# Side-chain choices in a minibinder for an XRE family transcriptional regulator

This site on an XRE family transcriptional regulator posed a mixed chemical problem: a binder had to cover aromatic and aliphatic side chains on helices while accommodating polar groups on neighboring loops. All structures were computer models, and the effects on binding were predicted from them, not measured.

Target sequence: MEKEFINGYRRMGIDIEPLEDGTVKVTQARLINGYILNQKQLIERGKELYPDAKIIPVAYSLNVDDITIEWIESKMQEFGIKRNDLIKQLAIDRSSLSLIMSGKRELSKPMRATFFYYFLTYELNRDFREHLDSL

Starting binder, 73 residues: STEEKEDLAENIIQSMRDYMKEAFGLEFTEDELDEYVESQLGNPDIEPDVRPLMNIMRLIFKEIKKWRRKRNQ

This is the structural model for those sequences.
């Protein structure tokens, strides 16, 4: 039960780690389904198994190194987003975007964060539209 | 649900606030970040790679405000 519960959350990118002092650390280490959990939600997850424990929630921290050109292209294909959409919605210079996507210009840390948050909005809107379509 | 959308909105904003603190050393409330984003987009000296970041943050605040207005109707 406890091991199976913890493994289930680990597959969703959430690590539940009981510490020797009785504290339970609950970390969102990865975004698997595009959901960022707040501290309250992480505490609730920990309290499901350890209702009397002190829960230390650790929210997801964006690691910009995970945002590669391959990742960006995969997300564009998944959501049907074209380069003209990026240029318009993010006000990115067309020639700069072309150089970045071809690998001729480095994908800077602020630009990696830009793409992360851009596609995060599509994850959220997709879930909302799918919910409405099920009615 | 509406409650799930509000939780997601708050979580996205918190992620952006945390990123600004980690990457730029700038701590903001939600309202301060919203104002900072608009201020930066009006700044002619903004760094070229920062402008798209400010644009996406502005888009996110716009979408969240749109969701919140629909909830209040």

The binder met the target through its first and third helices. Each design was made from, and compared with, the best one so far, called the parent.

## 1. L53→K

Binder L53, in helix 3, lay against target A113 and hydrogen-bonded through its backbone to T114. Lysine was expected to reduce affinity sharply. The binder could not be placed reliably, perhaps because a charge was costly to bury here.

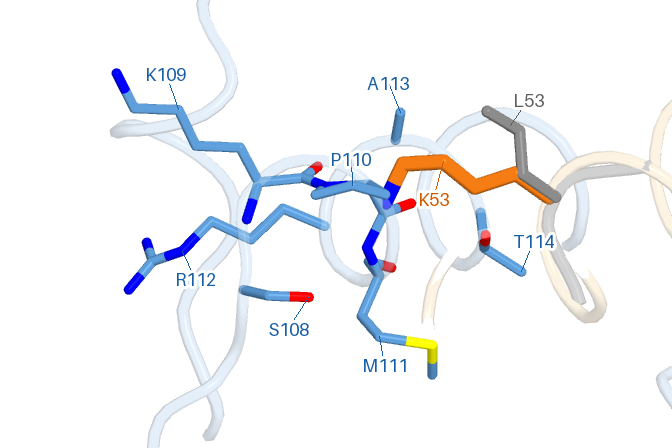
L53→K overlaid on the parent's pose, with the old side chain gray, the new one orange and target residues S108 to T114 blue. Dashes in these pictures mark polar contacts in a single prediction; some don't hold up in repeat predictions, and the text doesn't count them.

## 2. D49→Y

Binder D49, also in helix 3, hydrogen-bonded to target S108 and touched M111. Tyrosine came out far behind in the prediction. No dependable binding geometry emerged, suggesting that a bulky ring could not replace the small carboxylate.

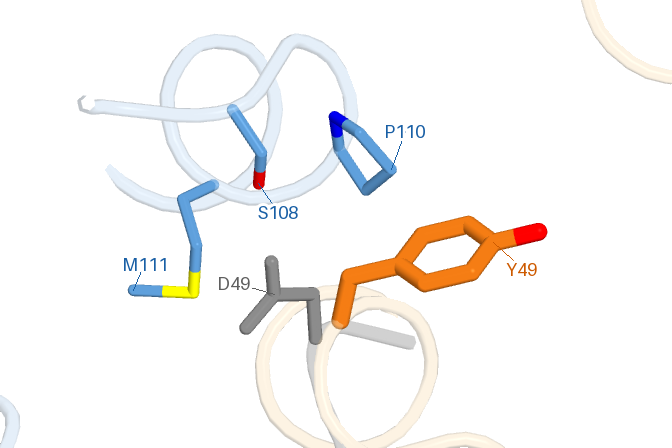
D49→Y overlaid on the parent's pose beside target S108, P110 and M111.

## 3. M16→I/D49→Y

Binder M16, in helix 1, rested on target Y117, while binder D49 bonded to target S108. The pair of edits was predicted to be severely damaging. The binder's placement was uncertain, and since D49→Y had done similar harm alone, the isoleucine's effect remained unknown.

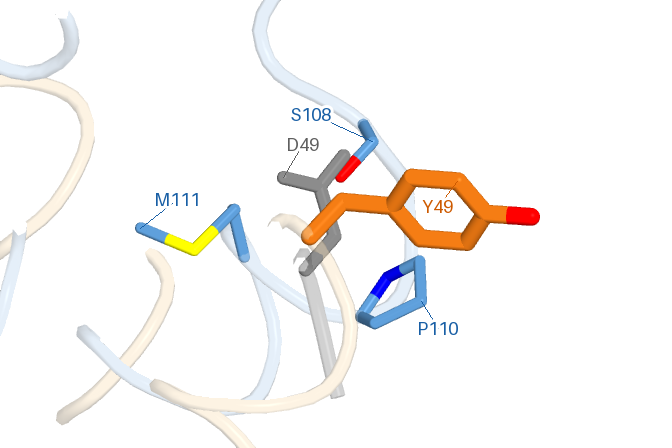
D49→Y from the paired edits, superimposed on the parent near target S108, P110 and M111.

## 4. L53→V

Valine shortened the binder leucine that met target A113 and T114. It was predicted to diminish binding greatly. V53 still reached both residues, but binder I56 lost target T114, and binder N11 lost its packing against target I36 and N38. Branching close to the backbone may have shifted how the binder sat.

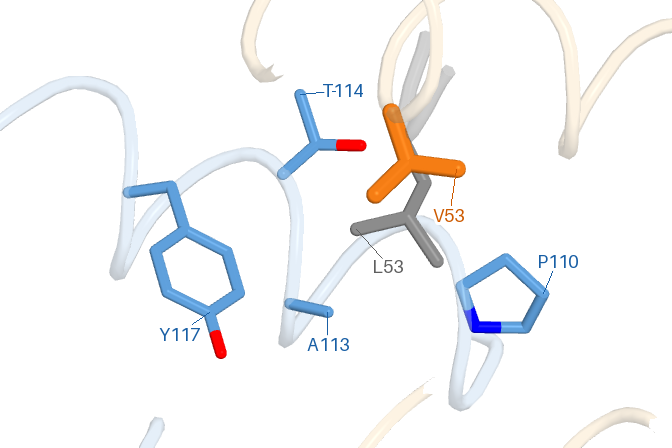
L53→V among target P110, A113, T114 and Y117.

## 5. D49→N

An amide replaced the binder carboxylate that bonded to target S108 beside M111. Expected affinity fell steeply. N49 rested against target P110 without the hydrogen bond. Because size hardly changed, the charge or stronger hydrogen-bond acceptance of aspartate probably mattered.

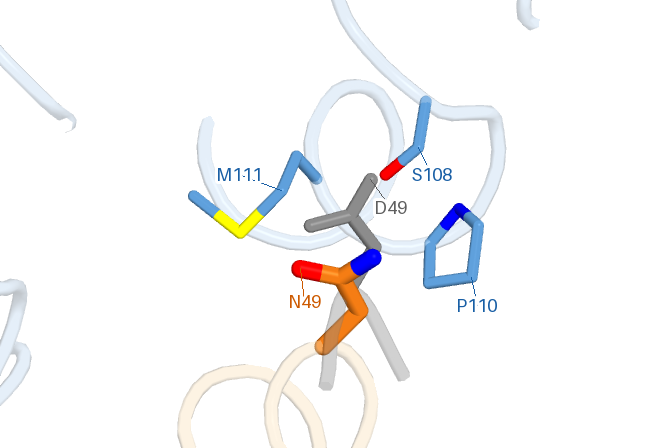
D49→N beside target S108, P110 and M111.

## 6. E22→K

Binder E22, in helix 1, only grazed target S61. Reversing its charge was expected to enhance affinity, and this design became the parent. K22 hydrogen-bonded to target S61 and the backbone of L62, while binder E63 gained contact with target N125. Lysine's reach and ability to donate hydrogen bonds likely suited this loop.

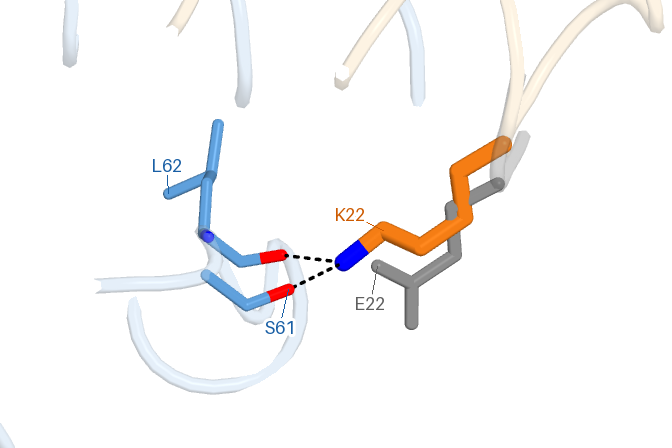
E22→K beside target S61 and L62.

## 7. L53→M

Flexible methionine replaced the binder leucine lying on target A113. The design finished far behind the parent in the prediction. M53 kept the backbone bond to target T114 but lost the A113 packing, suggesting that leucine's shape mattered beyond its hydrophobicity.

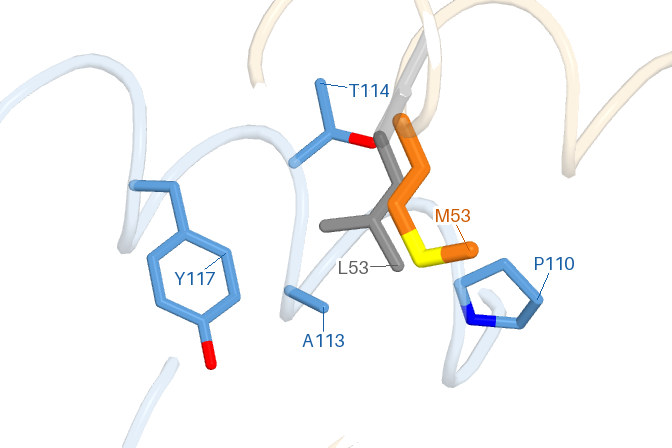
L53→M among target P110, A113, T114 and Y117.

## 8. I56→W

Binder I56, in helix 3, nestled among target L90, T114, Y117 and Y118. Tryptophan was predicted to be highly damaging. It touched target Q89, L90, Y118 and T121 but left T114 and Y117, probably because the ring was too large for isoleucine's space.

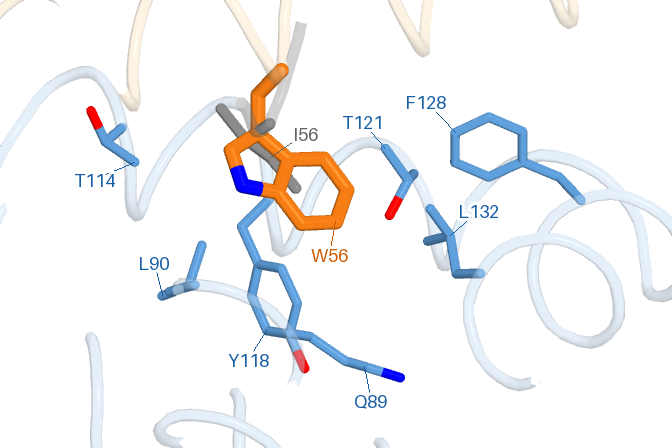
I56→W with target residues including Q89, L90, T114, Y118 and T121.

## 9. N11→Q

Binder N11, in helix 1, hydrogen-bonded to target Q41 and the I36 backbone, and lay against I36 and N38. Glutamine was predicted to be tolerated, with no clear gain, so the parent stayed. Q11 kept the packing and bonded instead to the target L37 backbone, which may have offset the lost bonds.

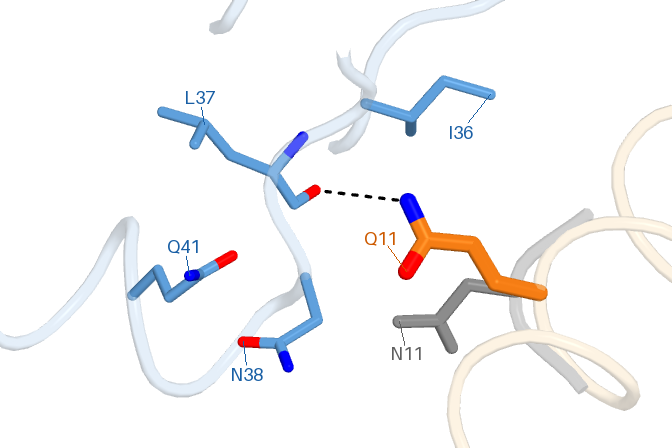
N11→Q beside target I36, L37, N38 and Q41.

## 10. D49→L

Leucine replaced the binder aspartate, which in this parent bonded to target S108 and touched P110 and M111. A large drop in affinity was predicted. Modelling gave no trustworthy arrangement, consistent with a need for the carboxylate's hydrogen bond.

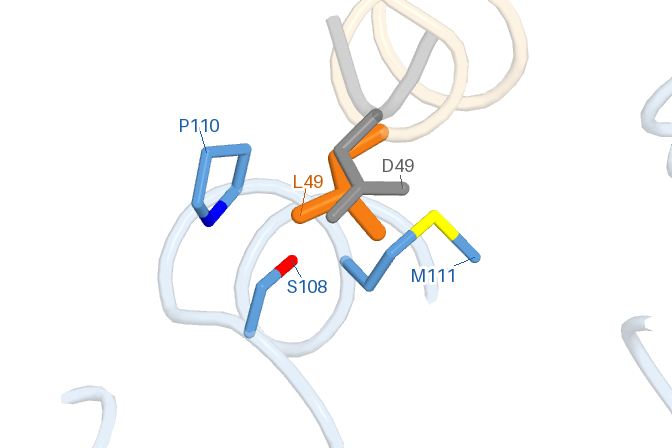
D49→L overlaid on the parent's pose near target S108, P110 and M111.

## 11. I12→V

Binder I12, in helix 1, contacted target L120. The smaller valine came out ahead in the prediction and was carried forward with K22. V12 only brushed target I36, and binder E63 lost target N125, so the contacts did not explain the gain.

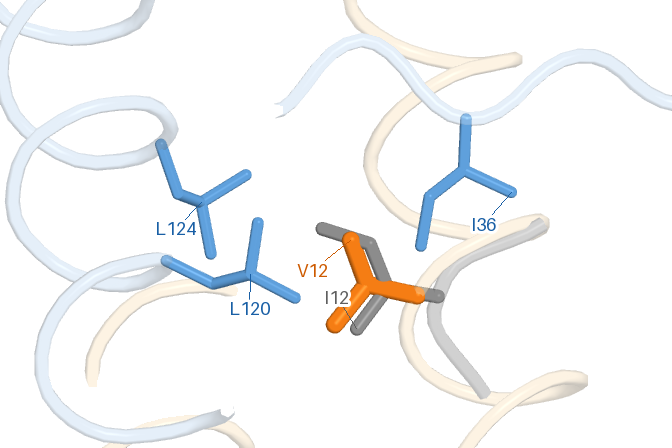
I12→V near target I36, L120 and L124.

## 12. N11→T

Binder N11 now hydrogen-bonded to target N38, Q41 and the I36 backbone. Threonine was expected to reduce affinity. It still lay against target I36 and N38 but made none of those bonds, probably because its hydroxyl lacked an amide's reach.

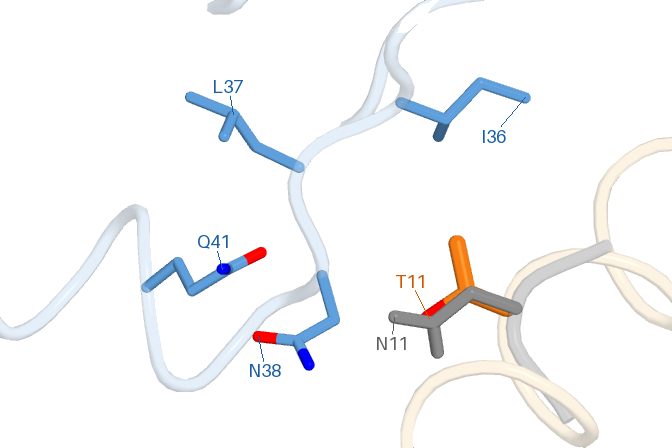
N11→T beside target I36, L37, N38 and Q41.

## 13. D7→E

Binder D7, in helix 1, made only glancing contact with target N38 and Q41. Glutamate came out about level in the prediction and was not kept. E7 hydrogen-bonded to both residues, but the cost of desolvating and ordering a longer side chain may have cancelled the benefit.

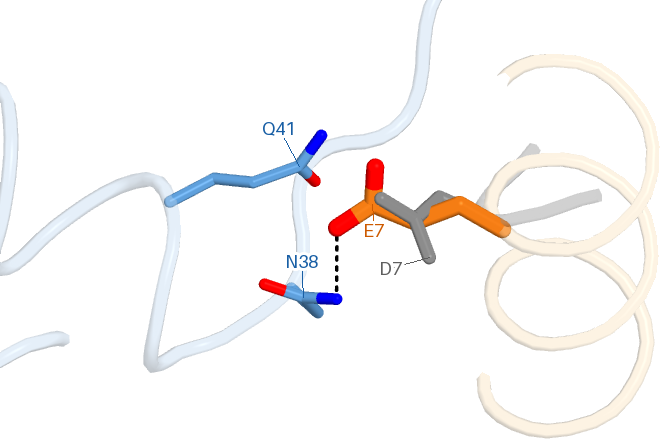
D7→E beside target N38 and Q41.

## 14. D7→T/S15→N

In helix 1, binder D7 skimmed target N38 and Q41, while binder S15 touched and hydrogen-bonded to target Y117. Together the edits were predicted to boost binding, and both entered the parent. T7 remained peripheral, whereas N15 bonded to target Y117 and the Y60 backbone and touched I36. Binder M57 also gained target Y117. The asparagine's bridge between helix and loop was a plausible cause, but neither edit was tested alone.

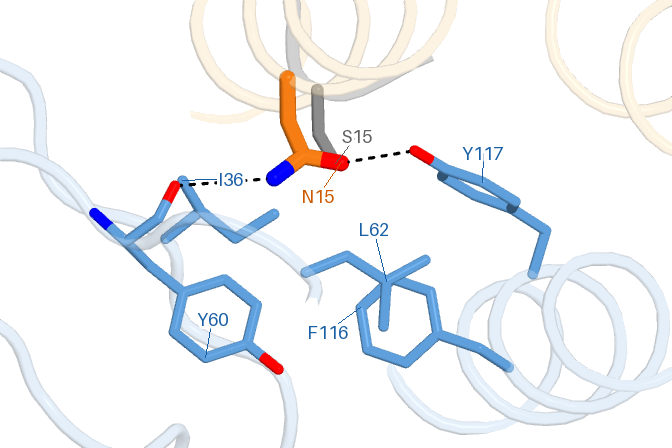
S15→N among target I36, Y60, L62, F116 and Y117.

## 15. E4→D/M57→V

Binder E4, in helix 1, scarcely reached target Y35, and binder M57, in helix 3, leaned on target Y117. Shortening both was predicted to diminish binding. D4 grazed target F128, V57 had no lasting contact, and binder I60 lost target Y117. Poorer coverage of that tyrosine may have been responsible, although the edits were not separated.

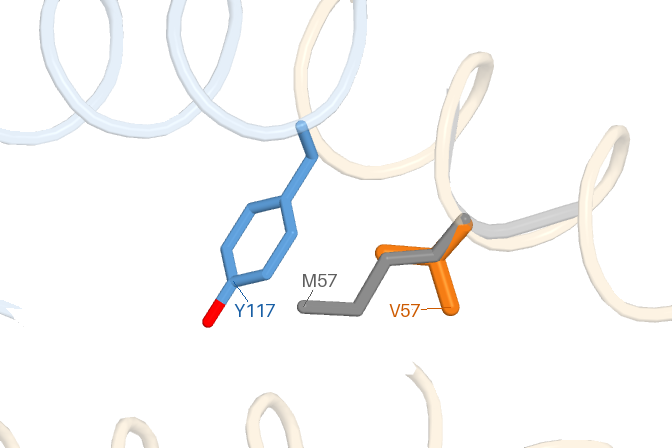
M57→V near target Y117.

## 16. I56→F

Binder I56 sat among target T114, Y117, Y118 and T121 in this parent. Phenylalanine was expected to reduce affinity greatly. No convincing placement emerged; as with tryptophan, a rigid ring probably crowded the site.

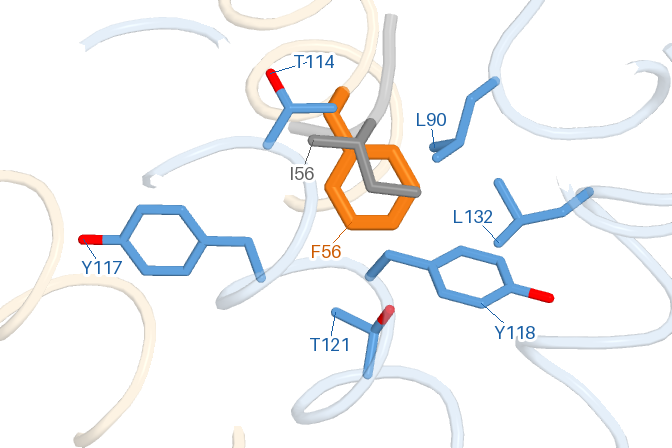
I56→F overlaid on the parent's pose, with target residues including T114, Y117, Y118 and T121.

## 17. N11→H/I60→Q

Binder N11 bonded to target I36, N38 and Q41, while binder I60, in helix 3, covered target Y117 and T121. The prediction put this design far behind. H11 merely skimmed target Q39 and A59, Q60 bonded to target T121 but left Y117, and binder K22 lost its bond to target S61. The disrupted polar network, the lost hydrophobic cover or both could have been responsible.

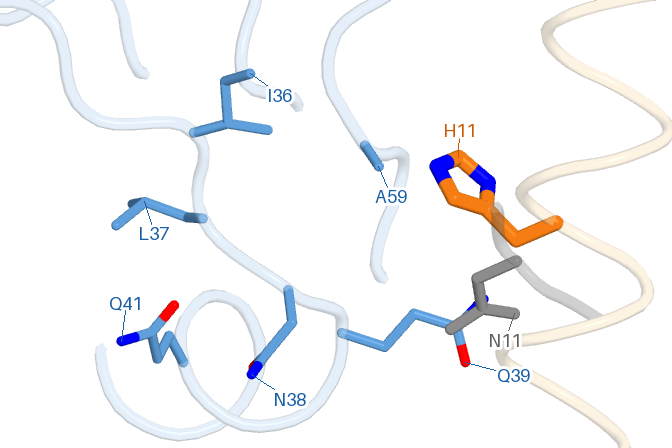
N11→H with target I36, L37, N38, Q39, Q41 and A59.

## 18. N15→F/M16→W

Binder N15 linked target Y60 and Y117, and binder M16 rested on that same Y117. The aromatic pair was predicted to be strongly damaging. The complex could not be modelled with confidence. Crowding and lost hydrogen bonds were plausible causes, but neither edit could be singled out.

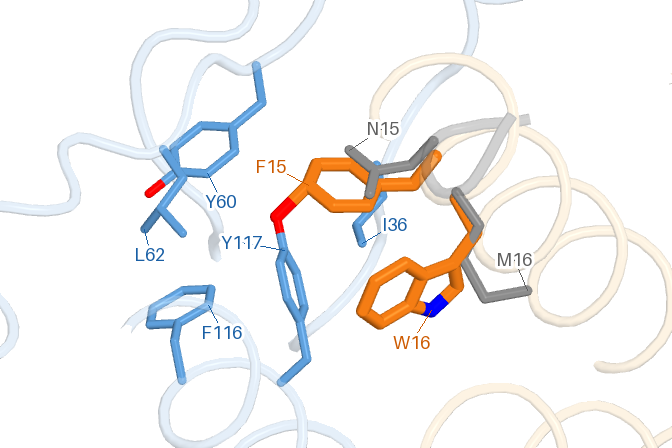
N15→F/M16→W overlaid on the parent's pose among target I36, Y60, L62, F116 and Y117.

## The best design and what the predictions favored

Design 14, carrying D7→T/I12→V/S15→N/E22→K, ranked highest. It came out far ahead of the start in the prediction, with a confidently modelled interface.

Final binder: STEEKETLAENVIQNMRDYMKKAFGLEFTEDELDEYVESQLGNPDIEPDVRPLMNIMRLIFKEIKKWRRKRNQ

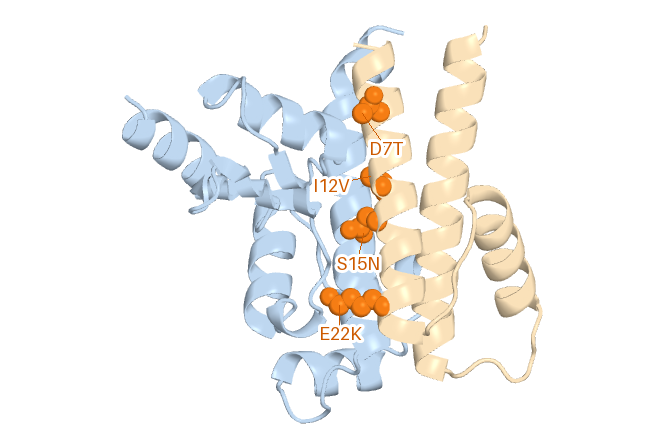
The final complex, with the target pale blue, the binder pale orange and side chains that differ from the start as orange spheres.

On binder helix 3, the predictions favored aspartate at 49 for target S108, leucine at 53 against target A113, and isoleucine at 56 among target T114, Y117, Y118 and T121. Nonpolar binder M57 and I60, with M16 from helix 1, covered target Y117, although their edits were only tested in pairs.

On helix 1, they favored hydrogen-bonding side chains facing the target's loops: an amide at 11, lysine at 22, and asparagine at 15 together with threonine at 7. Valine was preferred to isoleucine at 12 and met target L120 and L124 in the final model. Binder L8, Y19 and W67 added packing but were never varied.

The predictions argued against removing the carboxylate at 49, reshaping or charging the leucine at 53, placing aromatic rings at 56 or at 15 and 16 together, and shortening 11 to threonine.